Side-chain replacements in a minibinder against an acyl dehydratase

A tryptophan projected from a helix at the chosen site on the target, an acyl dehydratase from Pseudomonadota. Nearby lay the edge of a β-strand and a second helix ending in a pair of aspartates. All structures and binding effects described here were predicted by computation, and none was measured.

Target sequence: MGSVNSVCAFATVSLVVDAASIQAYAELTDDFNPIHIDPVFAATTPMGGVIAHGTMSICLIWQMLQKNLGADVFKSPALDVRFLKPVREGELLTAGGSPNASAPGLFDVWVRGTDGSERIVGTLWLPANAPAALIQGADK

Starting binder, 70 residues: SEAEFVEDLFAEVQKDLGVNIKMRMNDDSFYLEIDSESSKKLRRSEKKKSPVSKAIKAFLKLLGLFPLLL

Folding the sequences together gives this model.
């Protein structure tokens, strides 16, 4: 299947989700649910092992958006995403996205794991009154 | 929990910056909307820089990057 690659595809941002990064996030958020930090406990859950906090992946999306669109992305964003799969300890997460041709100011966003399958999919909407560079999503 | 932490932090950001924030999170979805264009515009014509505001802007700018910065 051929796909028409958008010349406006975002530069990606990646994070190795290792035990140290999960521990640091737990300390920051004060979320020490043992499914994130205790391998013995996590092995007993339906997940079968340690998983990262879901919002670590949301953080990576915002890092990617800021890298590509600048700090003004925080002025009037609407981010709407779905968690499709848990993120396991040791995964390389990659966040990316592209402008969506359906509307100005609409962007597709995603987070993919080590195997390339999506952990998160969704959209970012910026209103029409955002700076033109933000709406275009590409170099100007 | 991370939801409680995020809600508390967004309440601080909303109060400090004078913007409206709508956030909803559950097991399978996350939604965040920030509306700075409909908030009090006359506050933007004044200085808005402060040490606390800078830290909150860093969080808003990076949303959830704080574990990676610490």

The binder's second strand paired with the target's strand, with Phe30 set among nonpolar target side chains and Leu32 against the tryptophan, Trp62. From the binder's first helix, Glu2 hydrogen-bonded to the target's Gly54 and Thr55. Each variant was made from the working design, the best binder so far, and compared with it.

1. Asn26, in the binder's first strand, was replaced by Thr. The asparagine had only grazed the target's Phe83. The variant was likely on par with the working design and was set aside. Threonine made no steady contact, suggesting that this position lay at the margin of the interface.

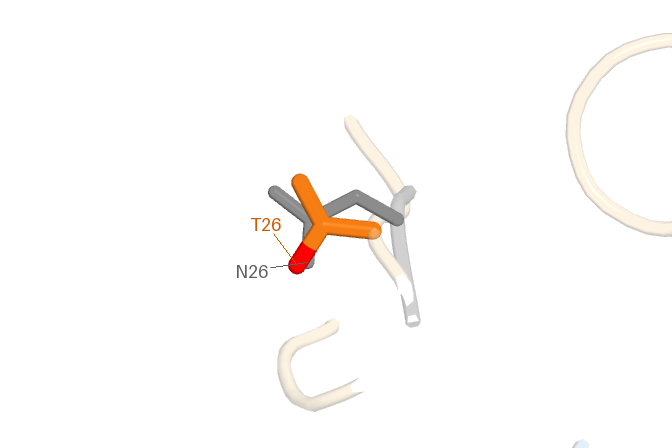
Asn26 to Thr, with the old side chain gray and the new one orange; target residues, blue in the close-ups, are too distant to appear here. Dashes in these pictures mark polar contacts in a single prediction; the description keeps to bonds found in a majority of the models.

2. Phe30 to Asn was combined with Glu37 to Asn. Phe30 had packed against the target's Ile58, Leu79, Val81 and Phe83 and shared backbone hydrogen bonding with Val81; Glu37 had no steady partner. The pair seemed to diminish predicted affinity greatly and was dropped. No reliable bound arrangement emerged. A small polar amide would fill the ring's greasy pocket poorly, making position 30 the likelier cause.

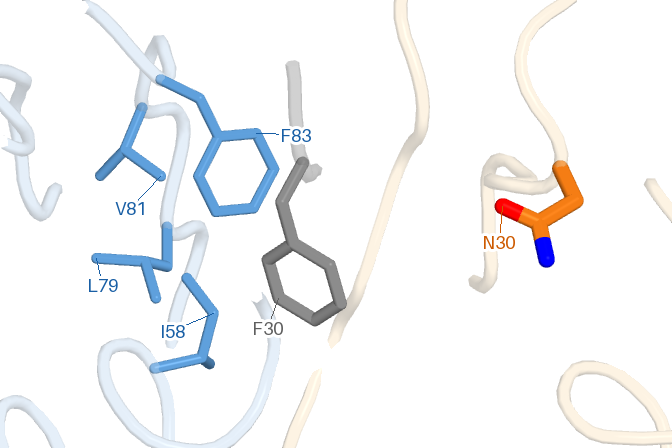
Phe30 to Asn, overlaid on the earlier pose, with target Ile58, Leu79, Val81 and Phe83.

3. Asp28 to Tyr came with Arg43 to Leu. The loop residue Asp28 had bonded backbone to backbone with the target's Phe83, while Arg43, in the second helix, had no lasting contact. With both included, the binder was predicted to outbind the working design, and it took that role. Tyr28 kept the backbone bond, Leu43 packed on the target's Phe74, and the binder's Lys61 reached the target's Leu28. Covering an aromatic ring with leucine plausibly helped, although neither replacement was tested alone.

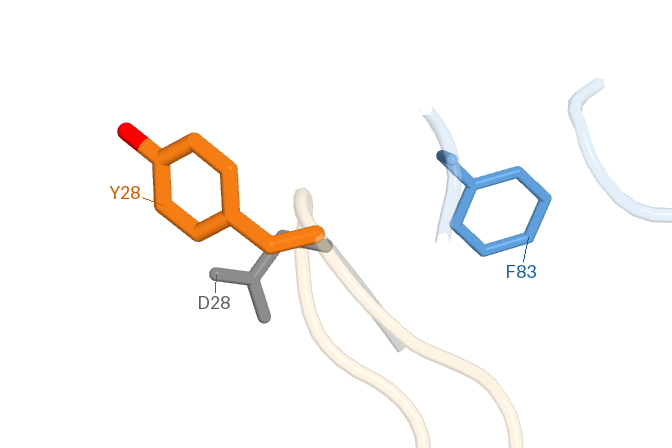
Asp28 to Tyr beside target Phe83.

4. Tyr28 to Lys was paired with Leu43 to Arg, altering the residues that met the target's Phe83 backbone and Phe74 ring. Should the binder carry both, the prediction ran, its affinity would fall, so they were rejected. The backbone bond survived again, but Arg43 left Phe74. Lost nonpolar packing was a reasonable explanation, though the lysine may have contributed.

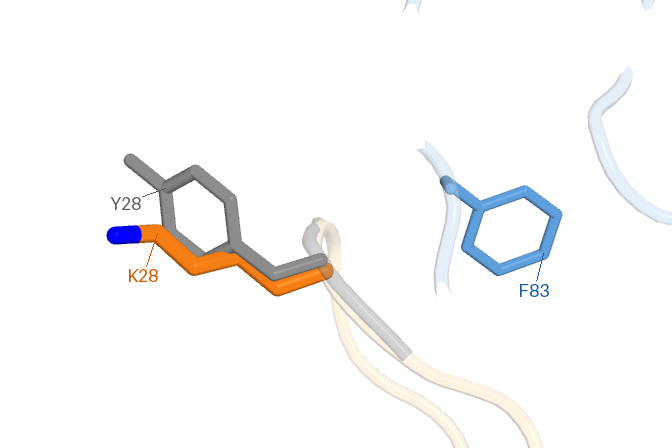
Tyr28 to Lys beside target Phe83.

5. Ala58, in the binder's third helix and just within reach of the target's Leu28, became Val. The result was likely as good a binder as the working design, which kept its alanine. Valine did pack on Leu28, but the extra contact apparently added little.

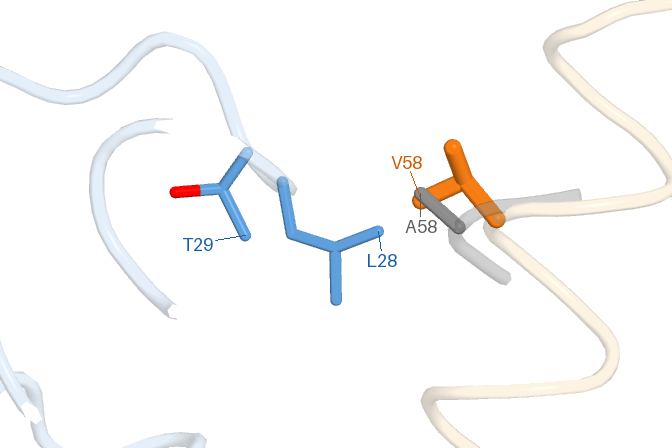
Ala58 to Val near target Leu28 and Thr29.

6. Leu32 to Asn accompanied Gly64 to Ala. Leu32 had packed on the target's Trp62 and paired with the Leu79 backbone; Gly64 had brushed the target's Trp62 and Gln66. Together they appeared to cut predicted affinity sharply and were discarded. The model found no convincing placement for the binder. Asparagine may have weakened the strand and its nonpolar face, or alanine may have strained a loop that needed glycine's flexibility.

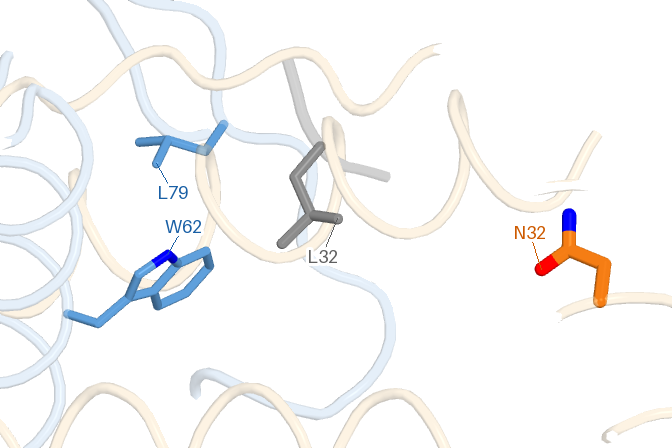
Leu32 to Asn, overlaid on the earlier pose, with target Trp62 and Leu79.

7. Ser36 to Glu was made with Phe66 to Leu. The serine had lain at the fringe of the target's Ser76, and the phenylalanine had no regular partner. With these included, the binder was expected to track the working design closely, and they were not retained. Glu36 bonded to Ser76 through its backbone, an interaction needing no particular side chain, and Leu66 stayed out of contact.

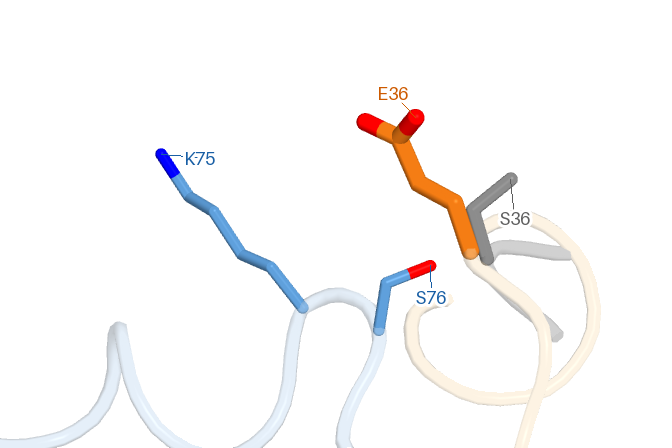
Ser36 to Glu near target Lys75 and Ser76.

8. Glu33 to Asp was joined by Asp35 to Lys. Glu33 had rested on the target's Ala78, and Asp35 had skimmed the target's Ser76. Were the binder to carry both, its computed affinity would fall steeply, so neither was kept. The complex could not be modelled with confidence. Aspartate is shorter than glutamate and less suited to strands, and the charge reversal may have disturbed the start of the second helix.

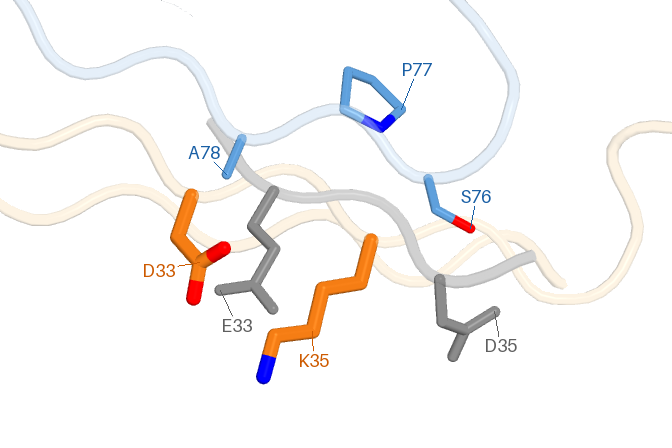
Glu33 to Asp and Asp35 to Lys, overlaid on the earlier pose, with target Ser76, Pro77 and Ala78.

9. Tyr28 to Glu was combined with Lys61 to Val. Tyr28 had bonded to the target's Phe83 backbone, and Lys61 had leaned on the target's Leu28. This was likely a better binder and became the working design. Glu28 preserved the backbone bond, while Val61 packed against the target's Tyr25, Leu28 and Thr29. A compact nonpolar side chain probably suited that helix face better than lysine, though the credit belonged to the pair.

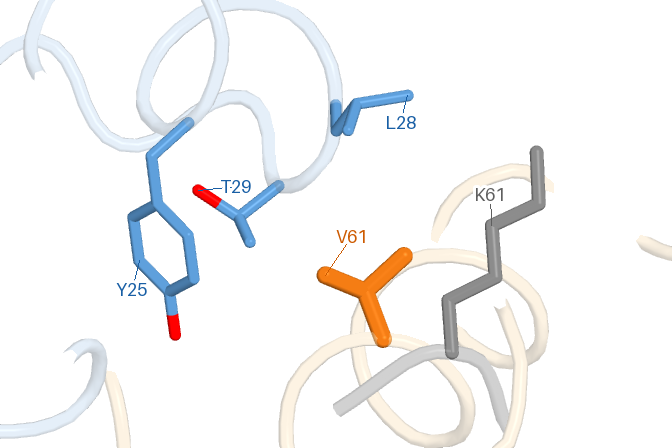
Lys61 to Val against target Tyr25, Leu28 and Thr29.

10. Val61 to Arg came with Leu63 to Phe. Val61 had covered the target's Tyr25, Leu28 and Thr29; Leu63 had packed on its Trp62 and Phe74 and made a backbone hydrogen bond to its Gln66. The replacements seemed to lower predicted affinity and were abandoned. Arg61 held no steady contact, and Phe63 moved to the target's Thr55. The larger side chains apparently unseated this end of the third helix.

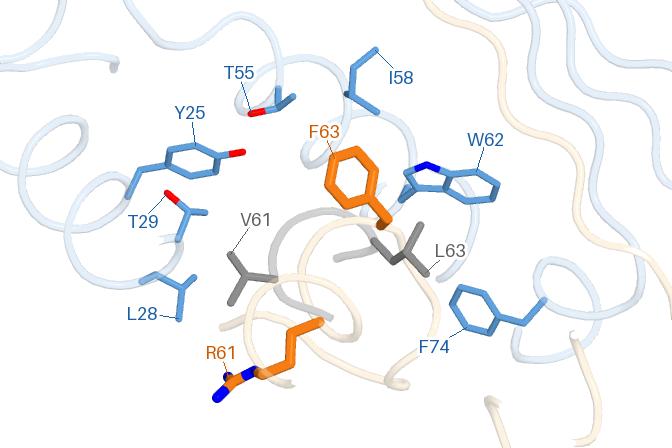
Leu63 to Phe and Val61 to Arg, with target residues including Tyr25, Leu28, Thr55, Trp62 and Phe74.

11. Leu9 to Ile was paired with Ile34 to Met. Leu9 had lacked a steady partner, while Ile34 had packed on the target's Pro77 and bonded to its backbone. With both present, the binder was predicted to outbind the working design and succeeded it. The new residues behaved much like the old. Elsewhere the binder's Ser36 gained backbone bonding with the target's Lys75 and its Leu62 met the target's Ile58, while Leu43 left Phe74. These shifts did not clearly explain the gain.

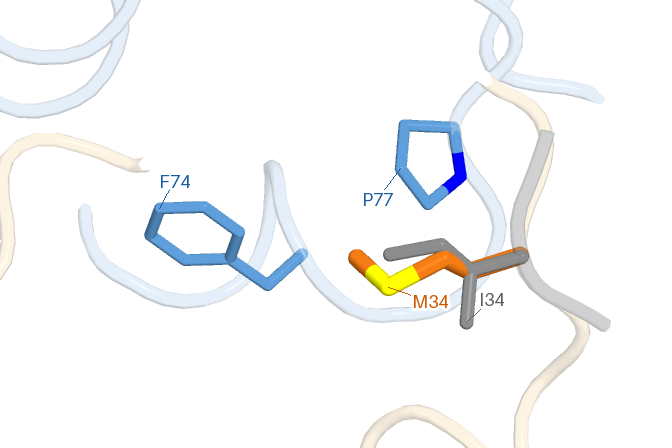
Ile34 to Met near target Phe74 and Pro77.

12. Val6, in the first helix and barely reaching the target's Thr55, became Ile. Should the binder carry this replacement, its affinity was expected to rise, and the variant became the working design. Ile6 packed on Thr55, probably because its extra carbon closed a gap. The binder's Ile9, Ser39 and Lys54 also gained contacts with the target's Thr29, Phe74 and Glu27, respectively, although some packing was lost, including that of Leu32 on the target's Trp62.

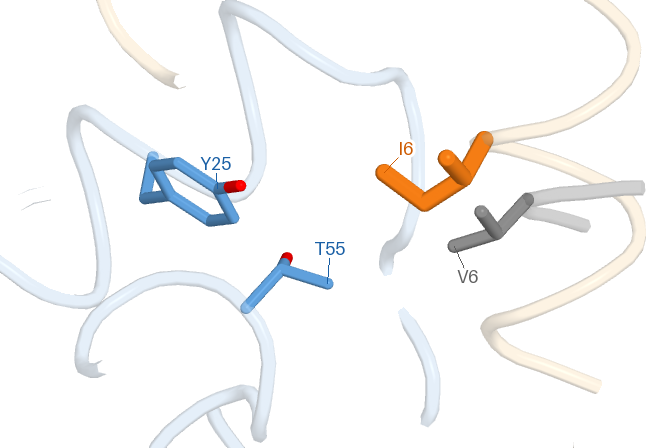
Val6 to Ile near target Tyr25 and Thr55.

13. Leu68 to Ile and Leu69 to Lys altered the binder's tail. Leu68 had lain across the target's Ser21, Ala24 and Tyr25, and Leu69 on Ala24. The variant was likely a poorer binder and was not kept. Ile68 shifted to the target's Tyr25, Leu28 and Cys59, and Lys69 scarcely reached Ala24. The leucines presumably covered that shallow surface better.

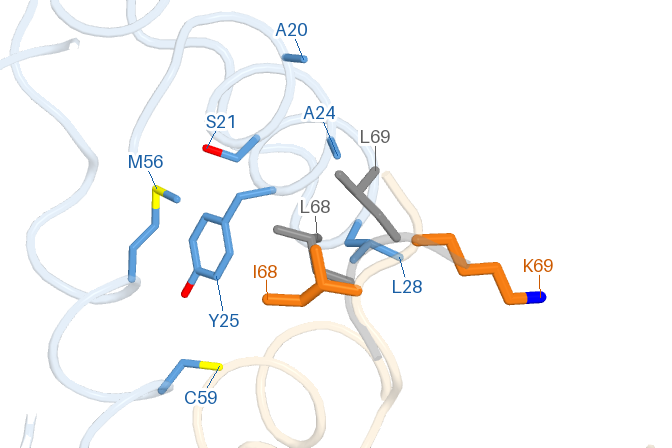
Leu68 to Ile and Leu69 to Lys, with target residues including Ser21, Ala24, Tyr25, Leu28 and Cys59.

14. Lys57, a third-helix residue packed on the target's Leu28, became Leu. This seemed to diminish predicted affinity, and the lysine stayed. Although more hydrophobic, Leu57 made only glancing contact with Leu28. The reach of lysine's long, flexible chain was probably what counted.

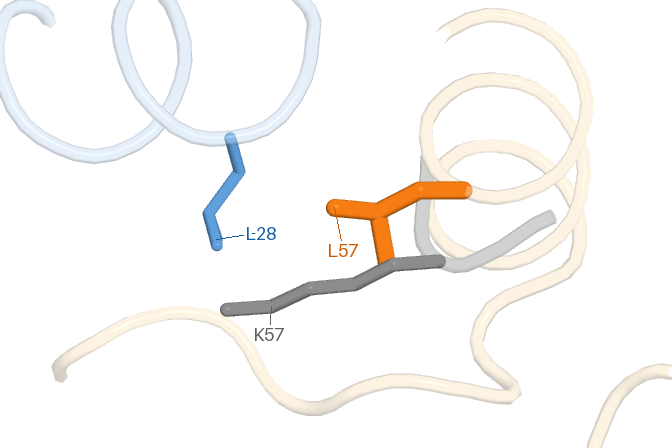
Lys57 to Leu beside target Leu28.

15. Met34 to Ile was combined with Leu68 to Ile. Met34 had engaged the target's Pro77, and Leu68 its Ser21, Ala24 and Tyr25. As long as both were included, the binder was expected to underperform the working design, which stood. Ile34 kept the Pro77 contacts, but Ile68 packed only on the target's Leu28. As in variant 13, branching close to the backbone may have pulled position 68 off its patch.

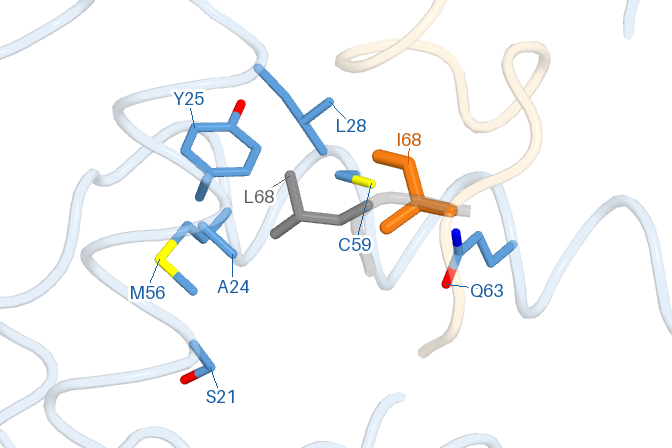
Leu68 to Ile, with target residues including Ser21, Ala24, Tyr25 and Leu28.

16. Ile9 to Tyr accompanied Tyr31 to Ala. Ile9 had packed on the target's Thr29, and Tyr31 on its Ala78 and Asp80. With the binder carrying both, predicted affinity fell a long way, and the pair was rejected. Tyr9 traded its packing for a hydrogen bond to the target's Asp30, and Ala31 touched only Asp80. Either loss could have mattered, and alanine also favors strands less than tyrosine does.

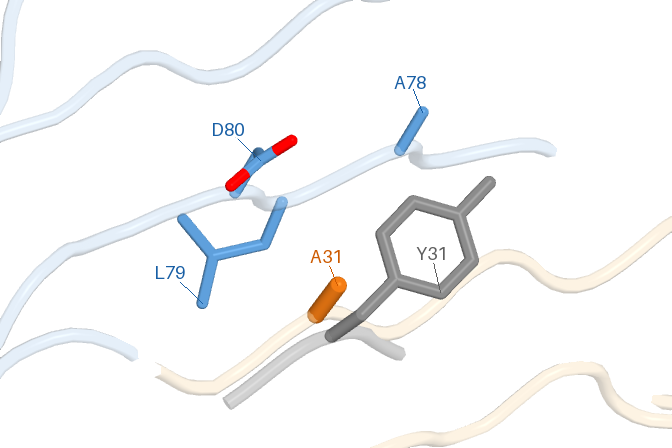
Tyr31 to Ala over target Ala78, Leu79 and Asp80.

17. Phe5 to Lys came with Met34 to Ile. Phe5 had rested on the target's Asp30 and Asp31, and Met34 on its Pro77. The variant was likely on par with the working design and was not adopted. Lys5 kept the packing and added a salt bridge and a hydrogen bond with Asp30, while Ile34 held on to Pro77. The charge pairing may have been offset by its desolvation cost or by the change at position 34.

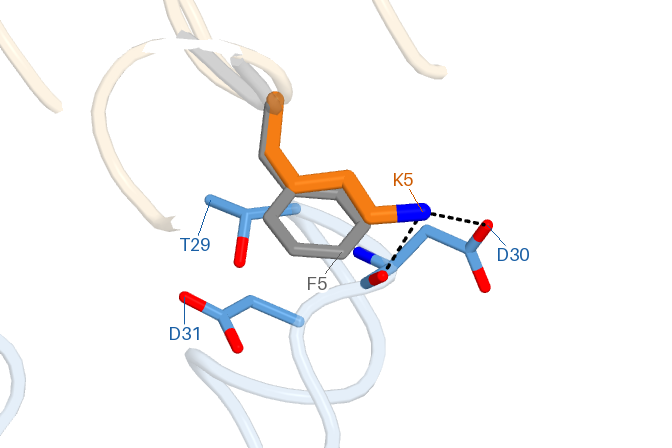
Phe5 to Lys near target Thr29, Asp30 and Asp31.

18. Glu2 to Phe was paired with Lys54 to Glu. Though close to the like charge of the target's Asp31, Glu2 had packed on its His53 and Thr55 and hydrogen-bonded to the Gly54 and Thr55 backbone and the Thr55 side chain. Lys54 had bonded to the target's Glu27 backbone, packed on its Leu28 and formed a salt bridge with its Asp30. The pair seemed to reduce predicted affinity severely and was dropped. Phe2 merely packed on Thr55, and Glu54 lost contact. A ring could not replace the carboxylate's hydrogen bonds, and the acidic patch probably repelled Glu54.

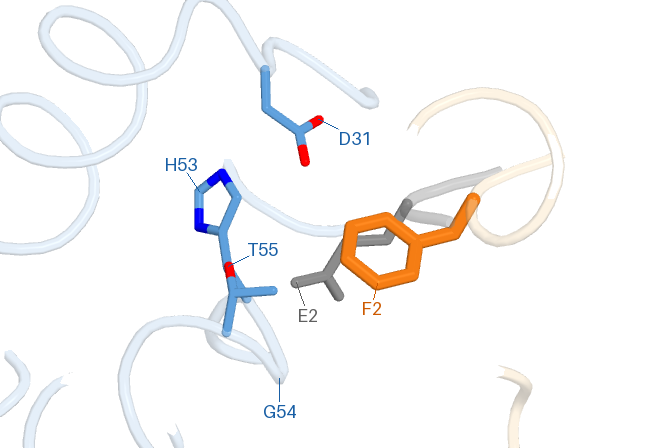
Glu2 to Phe near target Asp31, His53, Gly54 and Thr55.

19. Lys54, engaged with the target's Glu27, Leu28 and Asp30, became Tyr. With this included, the binder was predicted to underperform the working design, so lysine remained. Tyr54 found no steady partner, and the binder's Lys57 and Ala58 slipped off the target's Leu28. This single replacement suggested that the lysine's charge and reach helped to secure the third helix.

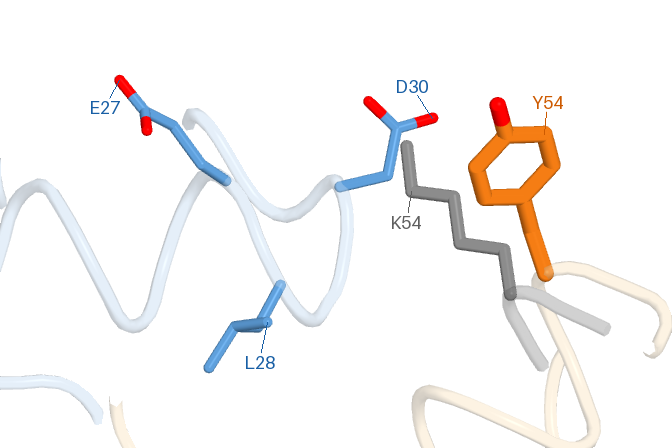
Lys54 to Tyr near target Glu27, Leu28 and Asp30.

The best design overall was variant 12, which carried Val6 to Ile, Leu9 to Ile, Asp28 to Glu, Ile34 to Met, Arg43 to Leu and Lys61 to Val. Its interface was modelled with confidence, and it was predicted to bind far better than the starting design.

Final binder: SEAEFIEDIFAEVQKDLGVNIKMRMNDESFYLEMDSESSKKLLRSEKKKSPVSKAIKAFLVLLGLFPLLL

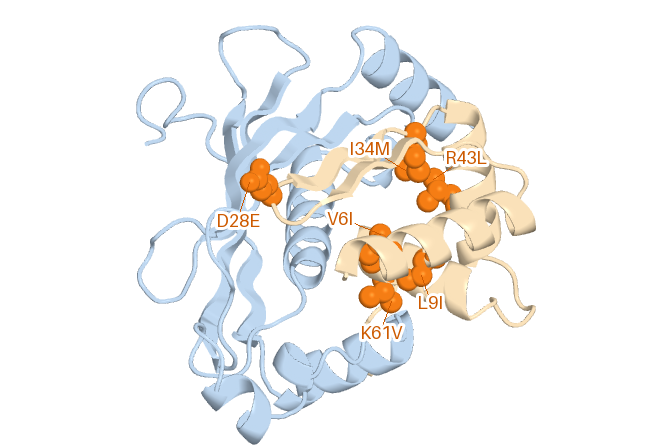
The final complex, with the target pale blue, the binder pale orange and side chains that differ from the start as orange spheres.

The predictions favored a binder that paired with the target's backbone from Pro77 to Phe83, presenting an aromatic ring at position 30, leucine at 32, and tyrosine and glutamate at 31 and 33. Position 28 bonded through its backbone with every side chain tried. Around this strand they favored well-fitted aliphatic residues: Ile6 on the target's Thr55, Val61 on its Leu28, Leu63 on its Trp62 and Phe74, and Leu68 and Leu69 around its Ala24. The preferred polar anchors were Glu2, at the backbone of the target's Gly54 and Thr55, and Lys54, facing its Asp30, with Lys57 reaching its Leu28.

The predictions disfavored removing either lysine. On the less certain evidence of paired replacements, they also argued against small or polar substitutes in the pairing strand, loss of the carboxylate at position 2, bulkier residues at 61 and 63, and isoleucine at 68.